# Side-chain replacements in a nanobody against a PRC-barrel domain protein

The target was a PRC-barrel domain protein from Candidatus Thermoplasmatota.

Target sequence: MAPEVMFLSELRGKTVLTEDGELLGKLDNVEIDTETGEIKHLLVVTEGEAEAAKKGFERDSKGRLKIPFKNMKAIKDVIMIEVGKKGFI

Starting nanobody, numbered sequentially along its chain: QVQLVESGGGLVQPGRSLRLSCAASGYTLSGKLVAWYRQAPGKQRELVASIGKRGNTGYADSVKGRFTISRDNGKNTVYLQMNSLKPEDTAVYYCNVVSDDYWGQGTQVTVSS

All structures and outcomes below were predicted by computation, and none was tested experimentally.

## Step 1: glycine 58 to isoleucine

Gly58 lay in the nanobody's second binding loop, CDR2. It had no assignable contacts, because the starting design could not be placed reliably on the target. The predicted call for isoleucine was worse binding. The placement remained uncertain, leaving no structural explanation, and the starting design stayed the running best.

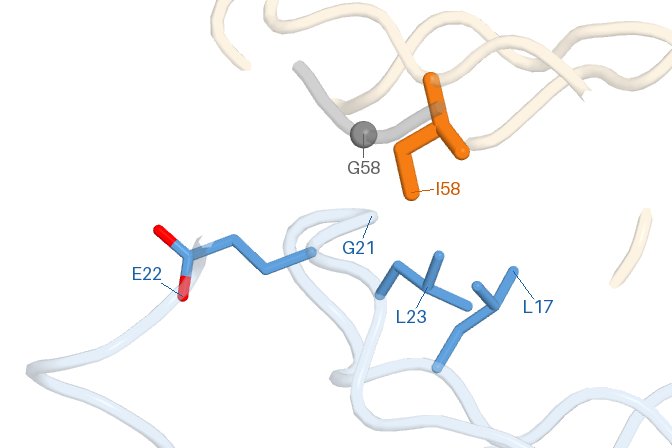
Glycine 58 to isoleucine with target Leu17 and Gly21 to Leu23; close-ups show the old side chain in gray, the new in orange and target residues in blue. These views use one predicted model apiece and draw its polar contacts as dashes; the discussion ignores those that don't recur across predictions.

## Step 2: leucine 33 to tryptophan

Leu33, in CDR1, likewise had no known partners. For the tryptophan variant, the interface with the target was predicted to bind worse. The larger aromatic side chain produced no dependable pose to interpret, and leucine was kept.

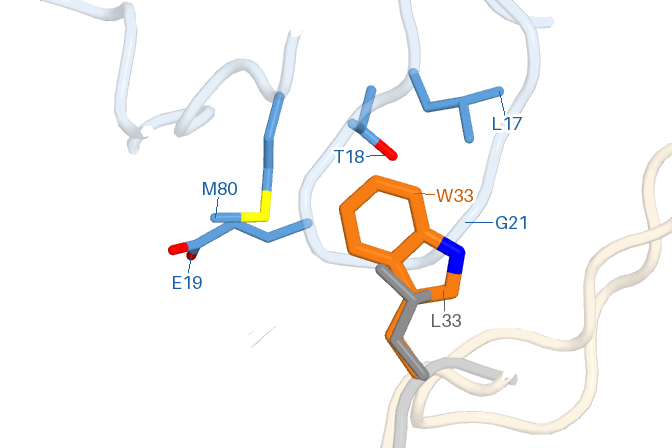
Leucine 33 to tryptophan with target Leu17, Thr18, Glu19, Gly21 and Met80.

## Step 3: glycine 52 to serine

Consider serine in place of Gly52, another CDR2 residue without established contacts. This replacement tended to worsen predicted binding. Serine restricts the backbone more than glycine does, but the model was too uncertain to show whether that mattered. Glycine stayed.

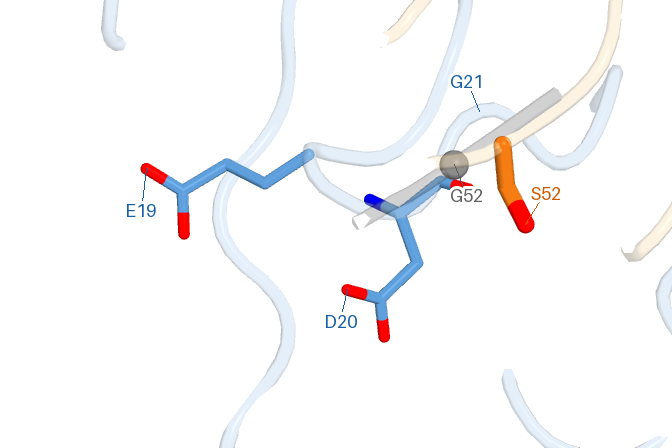
Glycine 52 to serine with target Glu19, Asp20 and Gly21.

## Step 4: glycine 58 to aspartate

This replacement put a negative charge at Gly58, whose partners were still undefined. Aspartate, when placed in the running best, shifted predicted binding unfavorably. No trustworthy contacts emerged to explain the result, and the replacement was dropped.

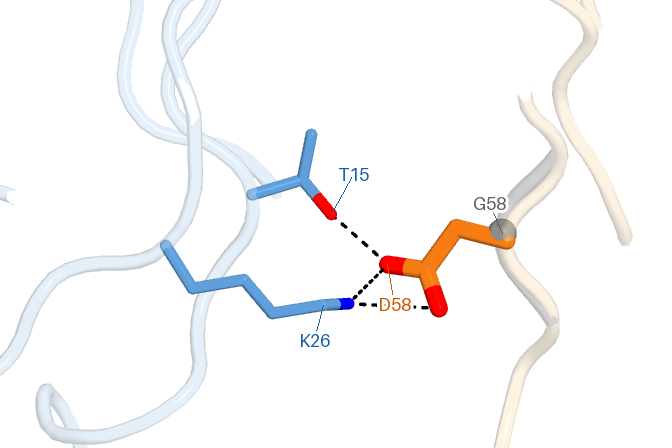
Glycine 58 to aspartate with target Thr15 and Lys26, the old binder laid onto the new pose.

## Step 5: serine 99 to methionine

Ser99 sat in CDR3, with no identifiable target contact. Predicted affinity following its replacement by methionine turned out higher.

The nanobody now took up a credible position, with Met99 packed against Met80 on a target strand. A long, flexible, nonpolar side chain probably supplied a hydrophobic anchor that the short, polar serine could not. This design became the running best.

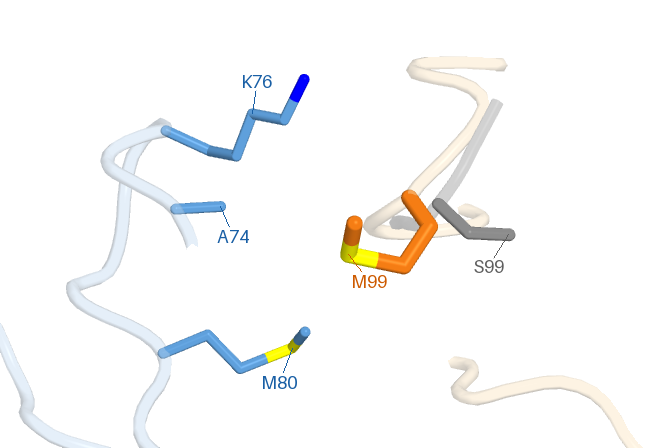
Serine 99 to methionine with target Ala74, Lys76 and Met80.

## Step 6: serine 50 to asparagine, arginine 54 to glutamate, threonine 57 to isoleucine, tyrosine 59 to phenylalanine

All four positions lay in CDR2. Ser50 hydrogen-bonded to the backbone of target Gly21, and Arg54 formed a salt bridge with target Asp20. Thr57 grazed target Gly21 and Glu22, while Tyr59 brushed target Leu23. The modelled verdict on the set was weaker binding.

The pose became unreliable again. Reversing a charge beside an acidic target loop was a plausible cause, as was disturbing the Ser50 hydrogen bond, but the effects could not be separated. None of the replacements was kept.

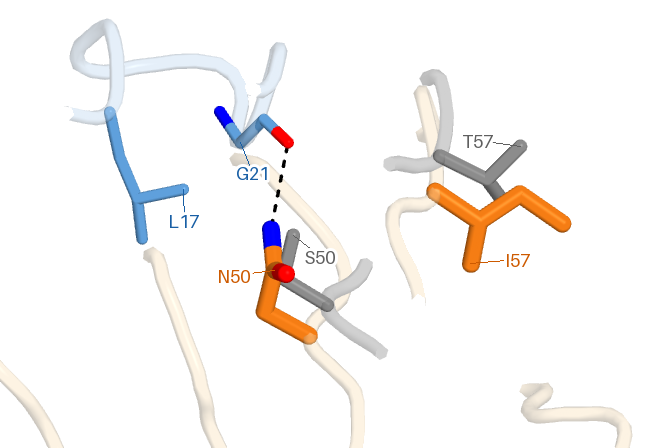
Serine 50 to asparagine and threonine 57 to isoleucine with target Leu17 and Gly21.

## Step 7: glycine 58 to aspartate, with Met99 present

In the running best, Gly58 made a backbone-to-backbone hydrogen bond with target Gly21. For the aspartate variant, the interface was expected to bind about the same.

Asp58 hydrogen-bonded to the backbone of target Leu23 and Glu49 and packed against target Leu23 and Gly48. Elsewhere, nanobody Leu33 met target Gly21, Leu47 met target Thr15, and Glu46 formed a salt bridge with target Lys26. These gains may have been offset by losing the glycine's hydrogen bond and by placing a negative charge near target Glu49. The running best retained glycine.

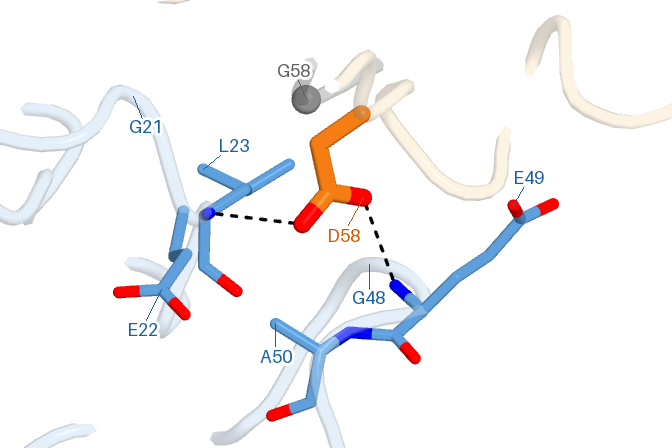
Glycine 58 to aspartate with target Gly21 to Leu23 and Gly48 to Ala50.

## Step 8: tyrosine 59 to arginine

Consider arginine in place of Tyr59, which made only glancing contact with target Leu23. The replacement tended to improve binding in the model.

Arg59 formed a salt bridge with target Glu49, and nanobody Lys53 gained packing against target Glu19. A long, positive side chain apparently suited the acidic loop around Glu49, turning a marginal contact into a charge pair. Arg59 joined Met99 in the running best.

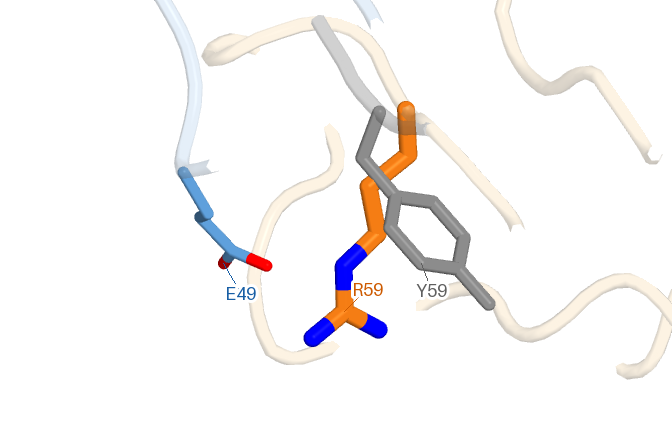
Tyrosine 59 to arginine with target Glu49.

## Step 9: glycine 52 to asparagine

Gly52 now rested lightly against the target loop of Glu19, Asp20 and Gly21. Asparagine, when placed in the running best, shifted predicted binding sharply for the worse. The variant had no reliable pose. In this arrangement of the interface there may have been little room for a side chain, and glycine was retained.

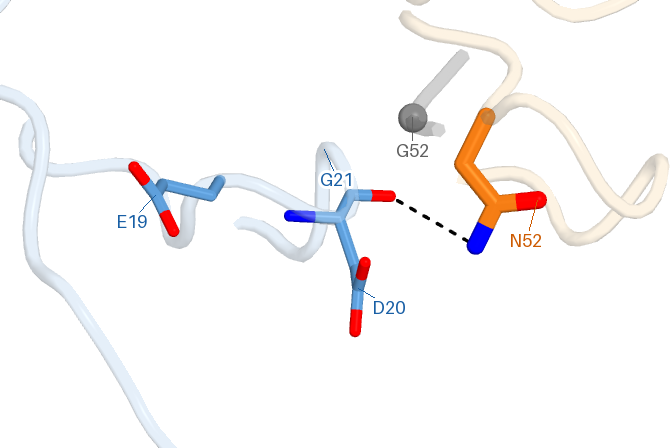
Glycine 52 to asparagine with target Glu19, Asp20 and Gly21.

## Step 10: glycine 52 to serine, arginine 54 to lysine, arginine 59 to tyrosine, methionine 99 to threonine

Gly52 skimmed target Glu19 to Gly21, and Arg54 only just reached target Asp20. Arg59 held its salt bridge with target Glu49, while Met99 packed on target Ala74 and Met80. Computed affinity following these replacements turned out far lower.

The model could no longer place the nanobody with confidence. The set removed both residues that had helped so far and added a side chain at position 52, so several causes were possible. The running best was unchanged.

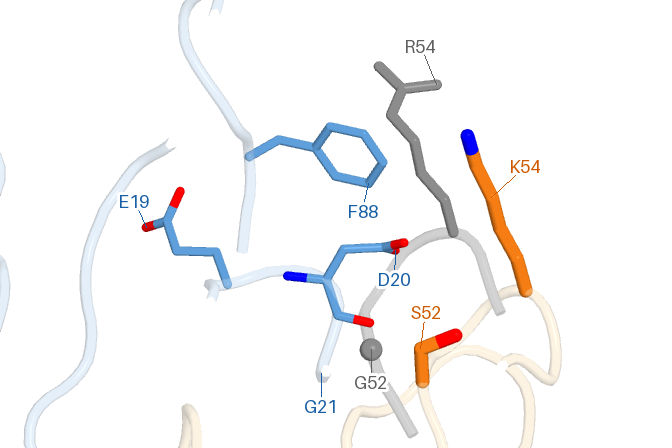
Glycine 52 to serine and arginine 54 to lysine with target Glu19, Asp20, Gly21 and Phe88.

## Step 11: glycine 52 to alanine

Alanine added just a methyl group where Gly52 lay against target Glu19 to Gly21. The predicted call was much worse binding.

Again no dependable pose remained. That so small an addition was costly suggested a tight fit, or a backbone shape favoring glycine, at least with the neighboring residues as they stood. Alanine was discarded.

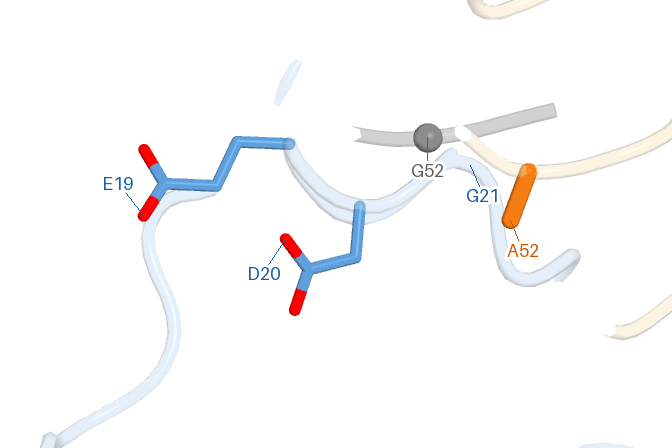
Glycine 52 to alanine with target Glu19, Asp20 and Gly21.

## Step 12: lysine 32 to tyrosine, glycine 52 to asparagine, glycine 58 to aspartate, aspartate 100 to asparagine

Lys32 in CDR1 and Asp100 in CDR3 had no persistent contact with the target. Gly52 bordered target Glu19 to Gly21, and Gly58 hydrogen-bonded through its backbone to target Gly21. For the combined variant, the interface was predicted to bind far better.

Asn52 hydrogen-bonded to the backbone of target Asp20. Asp58 bonded to the backbone of target Leu23, Glu49 and Ala50 and packed on target Leu23 and Gly48, although it remained near the negative charge of Glu49. Tyr32 and Asn100 made no lasting contacts.

The surrounding interface also shifted. Nanobody Leu33 gained packing on target Asp20 and Gly21, and Glu46 paired with target Lys26. Nanobody Leu47, Lys53 and Asn56 lost their packing on target Leu17, Glu19 and Asp20, respectively.

Asn52 alone had been strongly unfavorable, and Asp58 alone had been unfavorable or neutral in earlier designs. One possible reading was that Asp58 reseated CDR2 so that Asn52 could fit, though no single replacement could be credited. All four entered the running best.

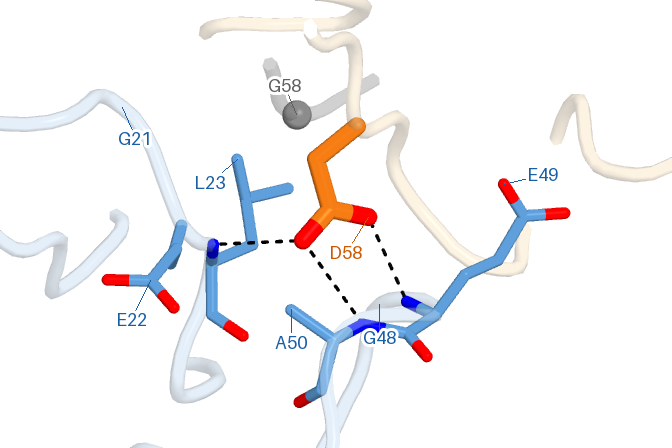
Glycine 58 to aspartate with target Gly21 to Leu23 and Gly48 to Ala50.

## Step 13: leucine 33 to phenylalanine

Consider phenylalanine at Leu33, which packed against target Asp20 and Gly21. This replacement tended to worsen predicted binding, and by a wide margin.

Phe33 still touched target Gly21 but packed on target Leu17 instead of Asp20. Nanobody Leu47 lost its packing on target Leu23, and Met99 lost target Val78. The rigid ring probably pried neighboring surfaces apart, a reading compatible with the earlier tryptophan result. Leucine stayed.

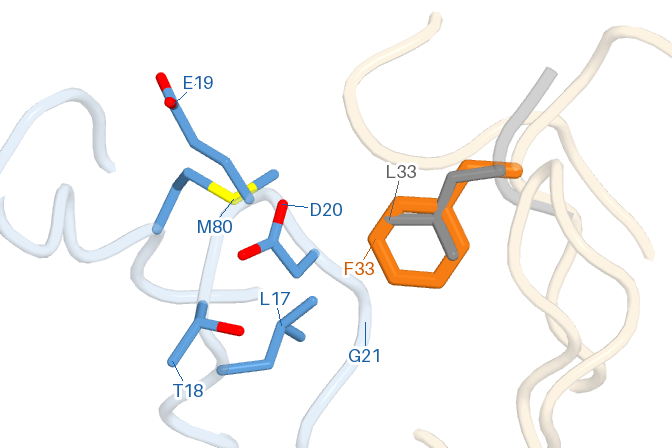
Leucine 33 to phenylalanine with target Leu17 to Gly21 and Met80.

## Step 14: aspartate 58 to asparagine

Asp58 bonded to the backbone of target Leu23, Glu49 and Ala50, close to the like charge of Glu49. Asparagine offered nearly the same shape without the charge. When placed in the running best, it shifted modelled binding unfavorably.

Asn58 instead bonded to the backbone of target Gly21 and packed on target Gly21 and Glu22. Nanobody Arg59 lost its packing on target Glu49, although Lys64 gained a salt bridge there. A carboxylate accepts hydrogen bonds at both oxygens, and in this design its grip on backbone NH groups seemingly outweighed the repulsion. Aspartate was retained.

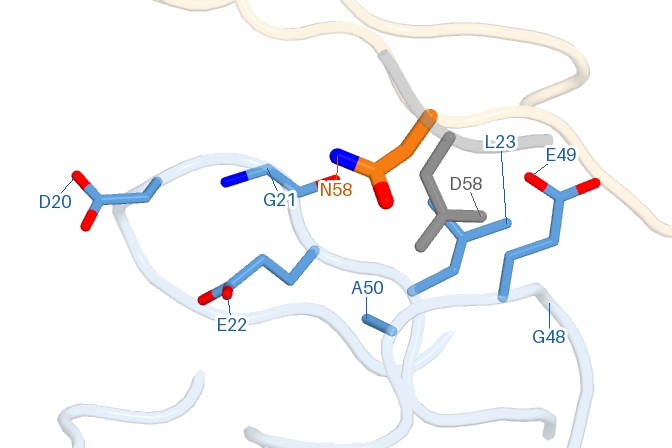
Aspartate 58 to asparagine with target Asp20 to Leu23 and Gly48 to Ala50.

## Step 15: leucine 33 to isoleucine, serine 50 to proline, aspartate 58 to leucine, arginine 59 to lysine

Leu33 packed on target Asp20 and Gly21, and Ser50 bonded to the backbone of target Gly21. Asp58 gripped the backbone of target Leu23, Glu49 and Ala50, while Arg59 packed and paired with target Glu49. Expected affinity following the replacements turned out far lower.

No reliable pose survived. Neither proline nor leucine can form side-chain hydrogen bonds, which offered a likely explanation, but individual effects were unresolved. The set was dropped.

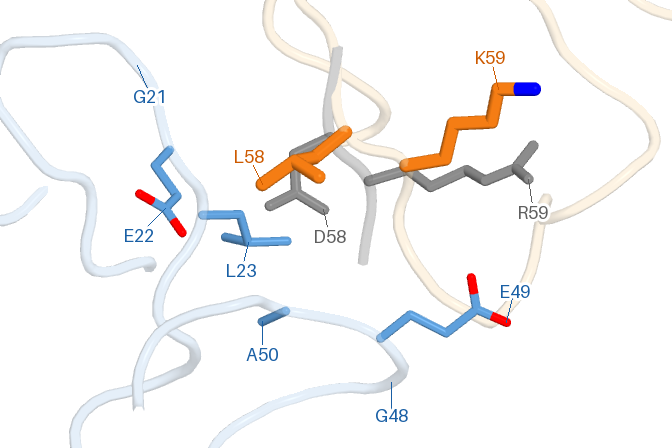
Aspartate 58 to leucine and arginine 59 to lysine with target Gly21 to Leu23 and Gly48 to Ala50.

## Step 16: threonine 28 to aspartate, arginine 54 to lysine, aspartate 58 to alanine, arginine 59 to tyrosine

Thr28, in CDR1, and Arg54 had no consistent target partners. Asp58 held its backbone hydrogen bonds, and Arg59 its salt bridge with target Glu49. The computed call was worse binding.

Asp28 and Lys54 likewise found no partners. Ala58 merely grazed target Gly21 and Leu23, and Tyr59 brushed target Leu23 and Gly48. Nanobody Leu47 lost its packing on target Leu23, and Asp61 lost a backbone hydrogen bond to target Glu47. A new salt bridge from Lys64 to target Glu49 apparently did not compensate. The losses at positions 58 and 59 were the likeliest cause, and the set was not kept.

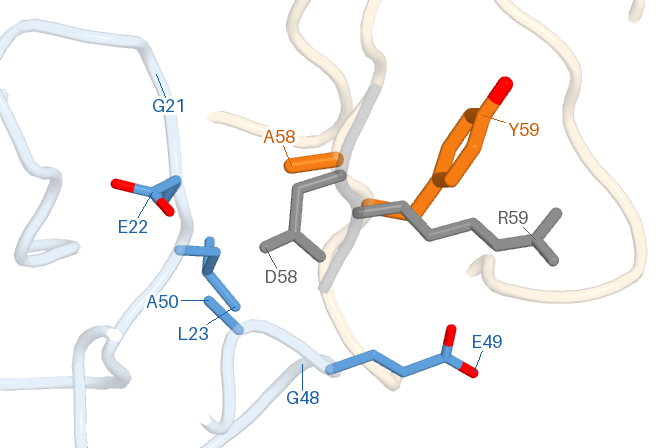
Aspartate 58 to alanine and arginine 59 to tyrosine with target Gly21 to Leu23 and Gly48 to Ala50.

## The final design

The best design overall came from step 12. It differed from the start by Tyr32, Asn52, Asp58, Arg59, Met99 and Asn100, and was predicted to bind far better, with a confidently modelled interface.

Final sequence: QVQLVESGGGLVQPGRSLRLSCAASGYTLSGYLVAWYRQAPGKQRELVASINKRGNTDRADSVKGRFTISRDNGKNTVYLQMNSLKPEDTAVYYCNVVMNDYWGQGTQVTVSS

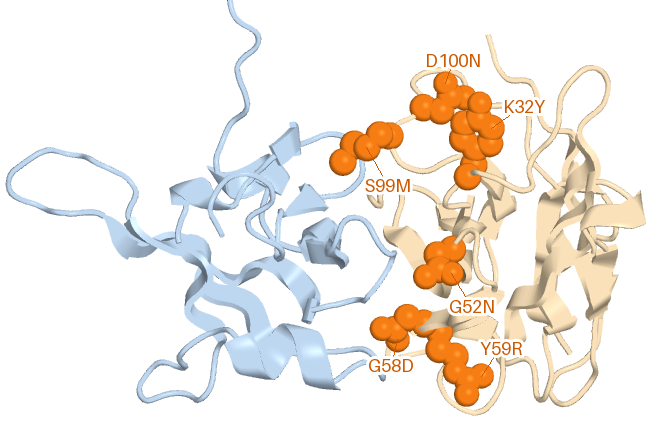
The whole final complex, with the target in pale blue, the binder in pale orange and the side chains that differ from the start as orange spheres.

## What the predictions favored

Against this target, the predictions favored a flexible hydrophobic residue at nanobody position 99, where methionine finally packed on target Ala74, Lys76, Val78 and Met80. They also favored a positive side chain at position 59, with arginine reaching target Glu49.

The target's acidic loops were held largely through their backbone, by the small polar side chains of nanobody Ser50, Asn52 and Asp58. The last two paid off only within a combination, after which aspartate outperformed asparagine at 58. Leucine suited position 33, against target Asp20 and Gly21.

Nanobody residues that were never varied completed the interface. Leu47 packed on target Thr15, Leu23 and Val78, while Arg45, Glu46 and Asp101 formed salt bridges with target Asp77, Lys26 and Lys76, respectively. Gln44 bonded to the backbone of target Arg12, Asp61 and Lys64 met the target's Glu47 to Glu49 loop, and Trp103 packed on target Asp77.

The predictions argued against aromatic bulk at position 33, nonpolar side chains at 58, and replacing Gly52 on its own.